# Fitting a helical minibinder to a recombinase surface

This site on a recombinase family protein from Bacilli posed a problem of mixed chemistry. Exposed leucine, isoleucine and methionine side chains lay among acids, amides and open loop backbone, so a binder had to cover the nonpolar surface without stranding its polar neighbours. All structures and binding effects here were computed rather than measured, and may be mistaken.

Target sequence: MIIGYARVSKDDQNLGRQIDQLKNFGAEKIIQEKYTGIKRNRPGIEQLLQTIRKGDIVVVESISRLGRNTLDILNLIQELDQKQIQFVSLKENMNTSTPTGRPCYK

Starting binder, 67 residues in three helices: MSRKSTAEIFAKVVKVLDKDDLEELKKDIEKLLEELEKQPDDEKIPMIIYIYRSYYEFLKKALERKN

Predicted structure:
């Protein structure tokens, strides 16, 4: 199952664009979160972690949607991979199931 | 737990980060290592320290290449 995660702080217009991009990728379910920047709770991330199963795909518009700092983002992506959940970031064109993309000389 | 998969994910994330984000990650890992070294009672902590030290060294090299 392909599960999208969308987060915005202020602008519902940006949320709609994120949702469209996630649907175009193939997201069947989209978890939405509006974050004010004040609260540290991430109930959308908690819902995502409760919903996902082995073999699912999580897609986001950008890795920045996952967290406020780089270490938290890294830890979350590593947690998904440890659970055998594929992670895809559209802006960064990153996919945890693909090779690093370096050419291999024979 | 797969060490290979964790290192692969780390490398992929580092590849898409800019210099400022890489420096932030290095500082955060440095702080985490300092805290972990104060708590050696758990059998898992030495392995976690080893992993984050490897990340720290990789980040140093990555930042040198972006300069």
């Amino acid at each position: 199952m392909i599960i999208g995660y969308a987060r915005v702080s202020k602008d519902d217009q940006n949320l709609g664009r994120q949702i469209d991009q996630l649907k175009n990728f193939g997201a069947e379910k989209i978890i939405q979160e509006k974050y004010t920047g004040i609260k540290r709770n991430r109930p959308g991330i908690e819902q995502l972690l409760q919903t996902i199963r082995k073999g699912d795909i999580v897609v986001v518009e950008s890795i920045s949607r996952l967290g406020r700092n780089t270490l938290d983002i890294l830890n979350l992506i590593q947690e998904l991979d440890q659970k055998q959940i594929q992670f895809v970031s559209l802006k960064e064109n990153m996919n945890t199931s693909t090779p690093t993309g370096r050419p291999c000389y024979k | 737990m797969s060490r290979k998969s964790t290192a692969e994910i780390f490398a992929k994330v580092v590849k898409v980060l800019d210099k400022d984000d890489l420096e932030e990650l290095k500082k955060d890992i440095e702080k985490l290592l300092e805290e972990l070294e104060k708590q050696p009672d758990d059998e898992k902590i030495p392995m976690i320290i080893y992993i984050y030290r490897s990340y720290y060294e990789f980040l140093k090299k990555a930042l040198e290449r972006k300069n």

From helix 1, binder I9, F10 and V13 together covered target L74, I77 and M94. From helix 2, binder L25 lay against target T70, L71 and L74. Each step modified the working design, meaning the best one so far.

## Step 1: V13I+K15N+E24D

In helix 1, binder V13 rested on target L74 and M94, and binder K15 grazed target T100. Binder E24, in helix 2, met target N69.

Under this variant, interaction was predicted to be disfavoured, and the starting design stayed. The complex could not be modelled reliably. A larger isoleucine may have crowded the interface, but no substitution was isolated.

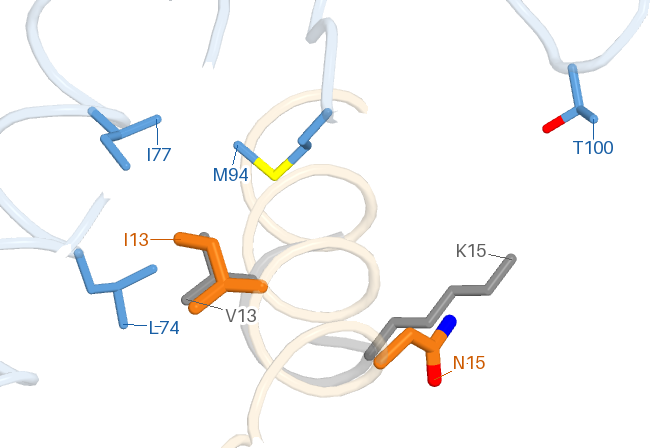
V13I and K15N near target L74, I77, M94 and T100, with old side chains gray, new ones orange and target residues blue. Only one of the repeated predictions is pictured each time, with dashes for its possible hydrogen bonds; a bond that most other predictions lack is treated as absent in the text.

## Step 2: S5R

Binder S5, early in helix 1, hydrogen-bonded to target D81.

Introducing S5R gave tighter predicted binding, and it was kept. The arginine lay against target D81, formed a salt bridge with it and hydrogen-bonded to the backbone of target T96. Its charge and reach probably let it link the target's helix and loop.

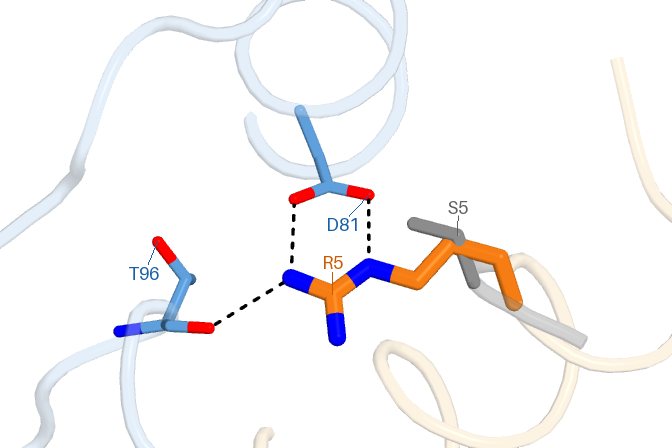
S5R with target D81 and T96.

## Step 3: K12S

Binder K12, in helix 1, lay across target M94 and T96 and hydrogen-bonded to the backbone of N95 and T98.

With K12S, the modelled grip was about the same, and lysine stayed. Serine only brushed target M94. The lysine's exposed bonds may have earned little, since water offers similar partners.

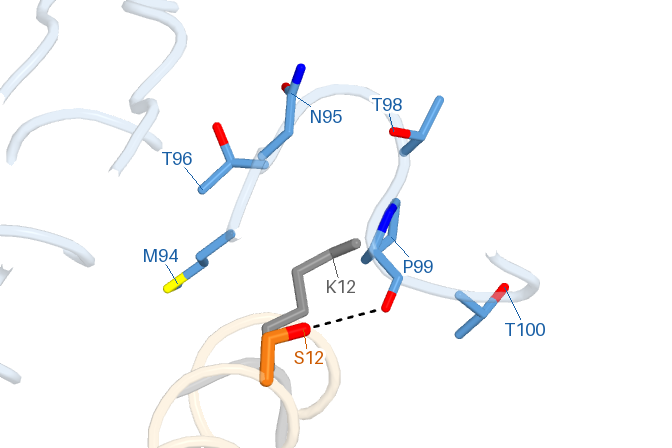
K12S beside target M94, N95, T96 and T98.

## Step 4: R5S+K12M+L32V

Binder R5 engaged target D81 and T96, while binder K12 lay along target M94 to T98. Binder L32, in helix 2, had no lasting contact.

Predicted interaction was disfavoured, and the set was dropped. S5 held no target partner, M12 met target M94, T96 and G101, and V32 skimmed target L71. Binder K4 picked up target T96 and T98, while binder V13 lost target I77. Given step 2, losing the arginine was the likeliest cause.

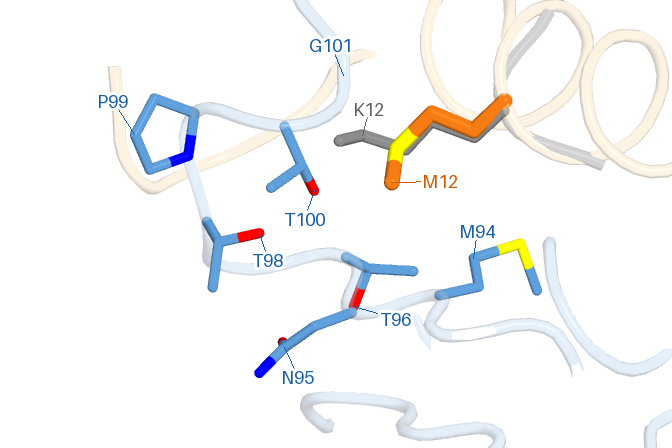
K12M with target M94, T96 and G101.

## Step 5: V16E

Binder V16, at the end of helix 1, sat against target E92 and M94.

Introducing V16E loosened predicted binding, so valine remained. No dependable bound arrangement emerged. A carboxylate here would plausibly be repelled by target E92 and make a poor cover for the methionine.

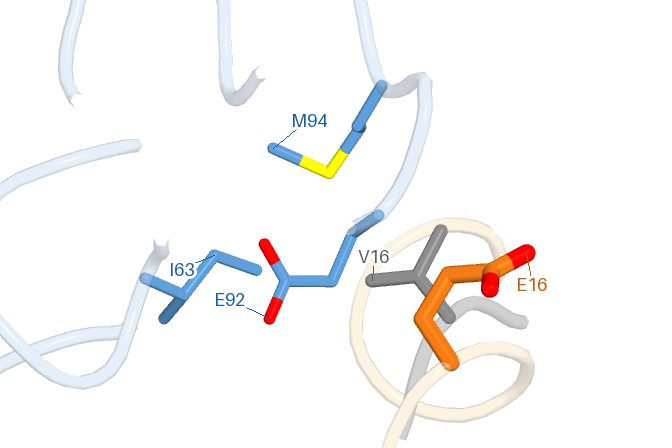
V16E near target I63, E92 and M94.

## Step 6: D21R

Binder D21, in helix 2, made only glancing contact with target T70.

With D21R, the binder was predicted to grip better, and this became the working design. R21 hydrogen-bonded to target T70, and binder D28 gained a hydrogen bond to target N69. The longer, donor-rich side chain may have helped seat helix 2.

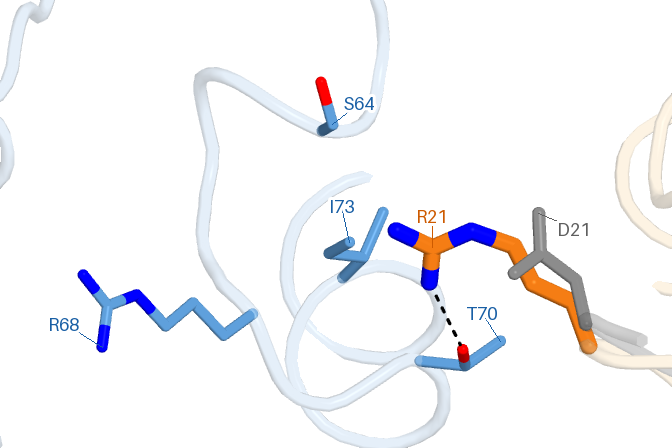
D21R among target S64, R68, T70 and I73.

## Step 7: R5K+K12Q+L25M

Binder R5 linked target D81 and T96, binder K12 bonded to the backbone of target N95, and binder L25 covered target T70 and L71.

Under this variant, computed interaction was strongly disfavoured, and nothing was kept. The binder's placement was too uncertain to assign contacts. Lysine lacks arginine's broad hydrogen-bonding head, and methionine is more flexible than leucine, but any of the substitutions could have contributed.

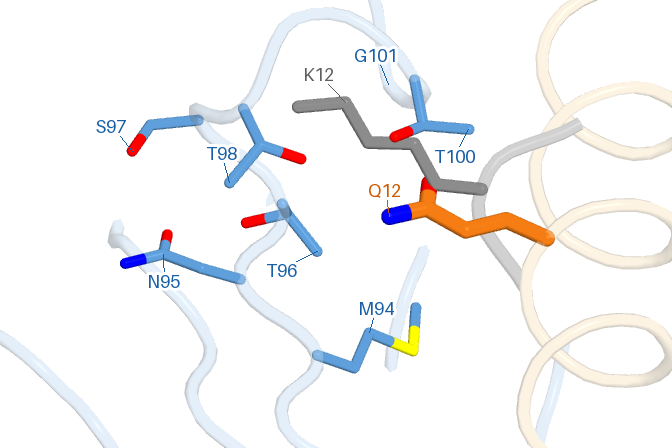
K12Q beside target M94, N95, T96 and T98.

## Step 8: K12M

In the working design, binder K12 hydrogen-bonded to the backbone of target N95.

Introducing K12M alone left predicted binding steady, and it was not adopted. Methionine rested on target M94 and T96, apparently trading a polar contact for nonpolar contact of similar worth.

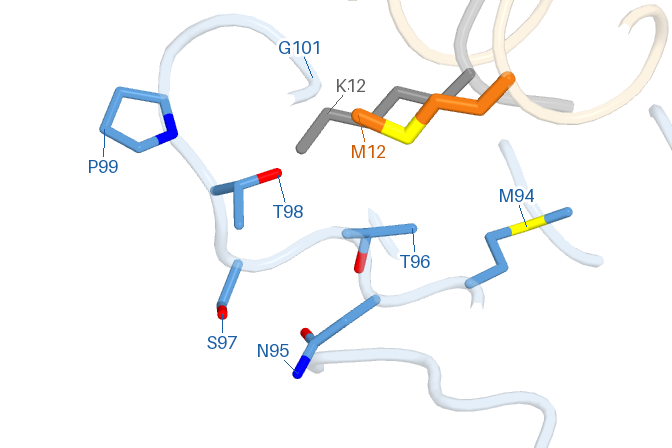
K12M with target M94, N95 and T96.

## Step 9: T6N+E8R+E23K+L33I

Binder T6 shared a backbone hydrogen bond with target Q78. Binder E8 in helix 1, and E23 and L33 in helix 2, had no persistent target partners.

With this set, the modelled grip improved, and all four were carried forward. N6 kept the backbone bond, leaned on target Q78 and hydrogen-bonded to target Q82. R8 just reached target D81, while K23 and I33 stayed clear. Target I77 exchanged binder V13 for I9, and binder R5 lost its packing against target D81 and its bond to T96, though not its salt bridge. The new amide contact or added positive charge may have outweighed those losses.

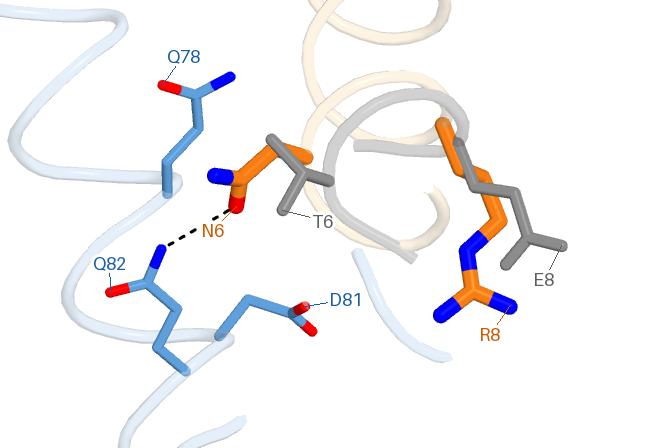
T6N and E8R with target Q78, D81 and Q82.

## Step 10: K12M

Binder K12 now touched target M94, T96 and T100 and bonded to the backbone of N95 and T98.

Under K12M, predicted interaction was essentially unaffected, and the working design stood. Methionine contacted only target T96, again suggesting that the lysine's bonds added little net benefit.

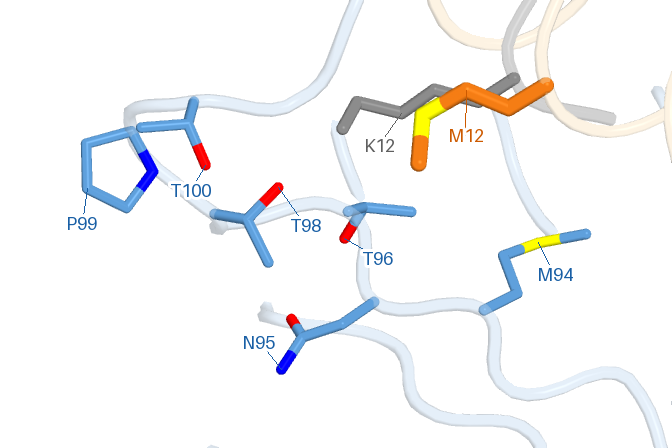
K12M alongside target M94, T96, T98 and T100.

## Step 11: A11L+K12M+P46K

Binder K12 held those same contacts. Neither A11 in helix 1 nor P46 in helix 3 engaged the target consistently.

Introducing the three together tightened computed binding, and they entered the working design. M12 touched target T96, while L11 and K46 remained outside the interface, so contacts did not explain the gain. Since K12M alone had been neutral, the other substitutions were probably involved, perhaps because replacing proline steadied helix 3.

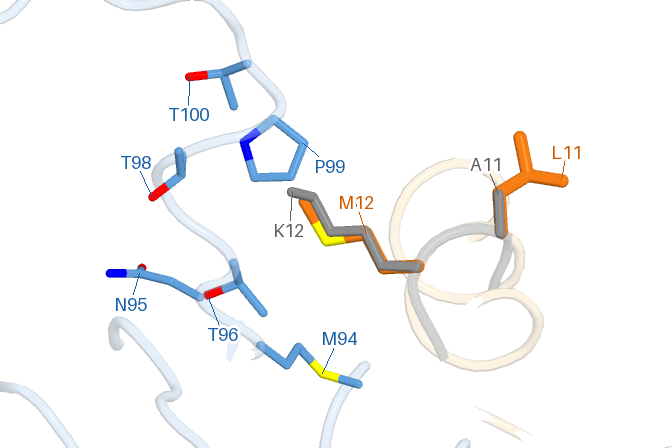
K12M and A11L near target M94, N95 and T96.

## Step 12: M12F+E24D+L25I

Binder M12 rested on target T96. In helix 2, binder E24 hydrogen-bonded to target T70, and binder L25 covered target T70 and L71.

With these substitutions, the predicted grip was far worse, and they were discarded. F12 shifted to target M94, D24 lost the hydrogen bond, and I25 kept leucine's partners. Binder V16 also lost target M94, and binder Y55 its bond to target Q78. Aspartate may have been too short, or the ring or altered branching may have displaced the binder.

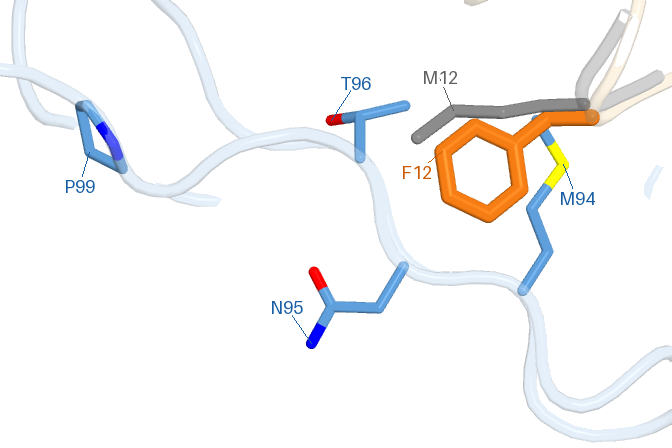
M12F with target M94, N95, T96 and P99.

## Step 13: R8K+I9T+F10N+V16A

All four sat in binder helix 1. R8 formed a salt bridge with target D81 and bonded to the T96 backbone, while I9 nestled among target I77, Q78, D81 and T96. F10 covered target L74, and V16 met target E92 and M94.

Interaction was predicted to be heavily disfavoured, and the working design was unchanged. No trustworthy complex resulted. Smaller or more polar side chains probably stripped away much of the nonpolar face, although their individual costs were unresolved.

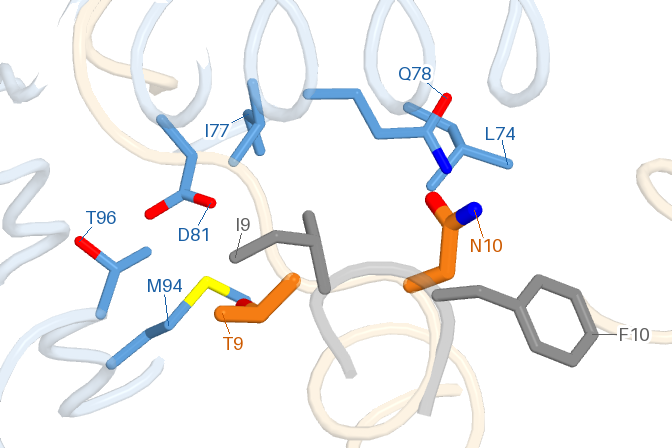
I9T and F10N, laid onto the earlier design's pose, with target L74, I77, Q78, D81, M94 and T96.

## Step 14: Y55I

Binder Y55 reached from helix 3 to hydrogen-bond with target Q78.

Introducing Y55I made modelled binding much looser, so tyrosine was retained. Isoleucine made no stable contact, and binder D28 came away from target L71. The tyrosine's reach and hydroxyl likely mattered, and its ring may also have supported the binder's fold.

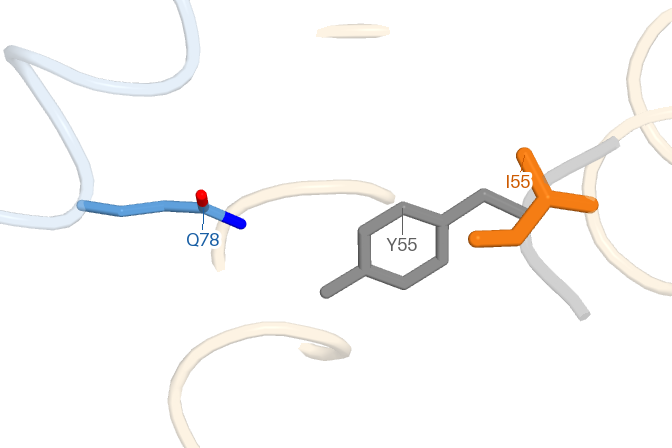
Y55I with target Q78.

## Step 15: K19L

Binder K19, near the start of helix 2, had no regular contact with the target.

With K19L, the expected grip was about the same, and lysine stayed. Leucine found no partner either, consistent with a position outside the interface.

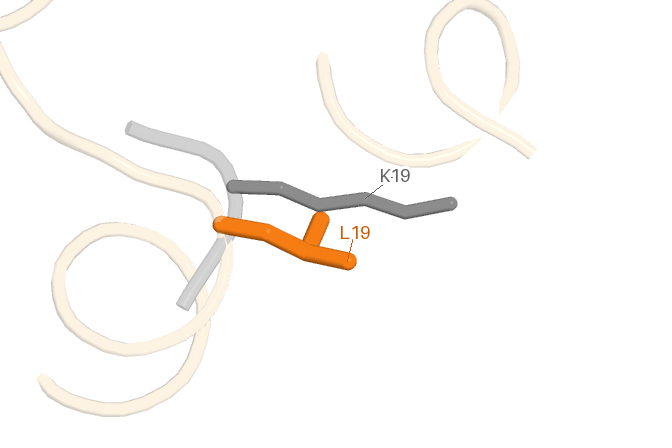
K19L, with no target residue close enough to draw.

## Step 16: D42T+K61R+K66M

Binder D42 lay in a loop, and K61 and K66 in helix 3, all without sustained target contact.

Under this variant, predicted interaction was favoured, and all three were kept. The new residues also stayed off the target, leaving the gain unexplained by contacts. An effect on the binder's own fold was possible.

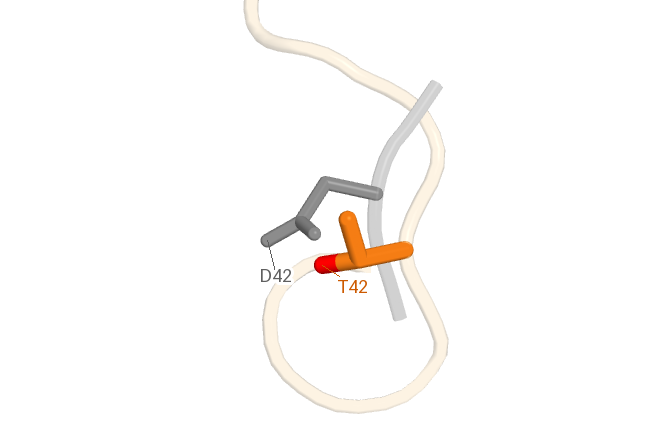
D42T, with no target residue near enough to show.

## The resulting design and what the target wanted

The best design came from step 16 and was predicted to be far better than the start. It carried S5R+T6N+E8R+A11L+K12M+D21R+E23K+L33I+D42T+P46K+K61R+K66M, and its interface was modelled with confidence.

Final sequence: MSRKRNARIFLMVVKVLDKDRLKELKKDIEKLIEELEKQPDTEKIKMIIYIYRSYYEFLKRALERMN

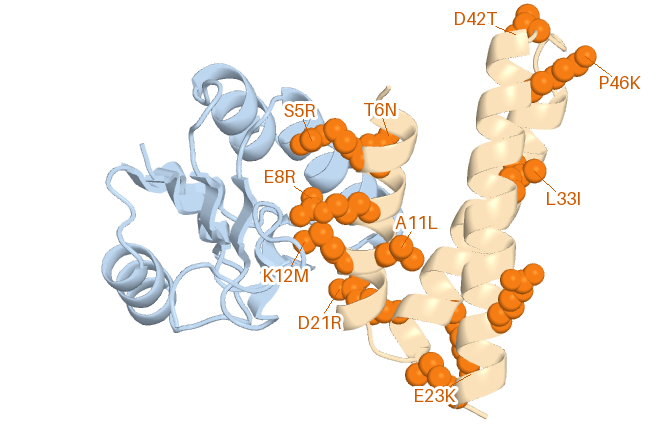
The whole final complex, with the target pale blue, the binder pale orange and side chains that differ from the start as orange spheres.

The predictions favoured a nonpolar centre. Binder I9, F10, V13 and V16 covered target L74, I77 and M94, while binder L17, L25 and L32 covered target T70 and L71.

At the rim, they favoured long hydrogen-bonding side chains. Single substitutions supported binder R5 beside target D81, and binder R21, which ended up bonded to target T70 and the R68 backbone. Evidence was less direct for the binder-to-target pairings of N6 with Q78 and Q82, R8 with the T96 and T98 backbone, E24 with T70, and D28 with N69. Tyrosine was strongly preferred to isoleucine at binder position 55, although the final model showed helix 3 bonding through Y52 to target N75 instead. Binder position 12 accepted lysine, serine or methionine about equally.

The predictions argued against an acid at binder position 16, facing target E92, and against losing Y55. They also disfavoured combinations that removed R5, shortened E24 or made the nonpolar face of helix 1 smaller and more polar.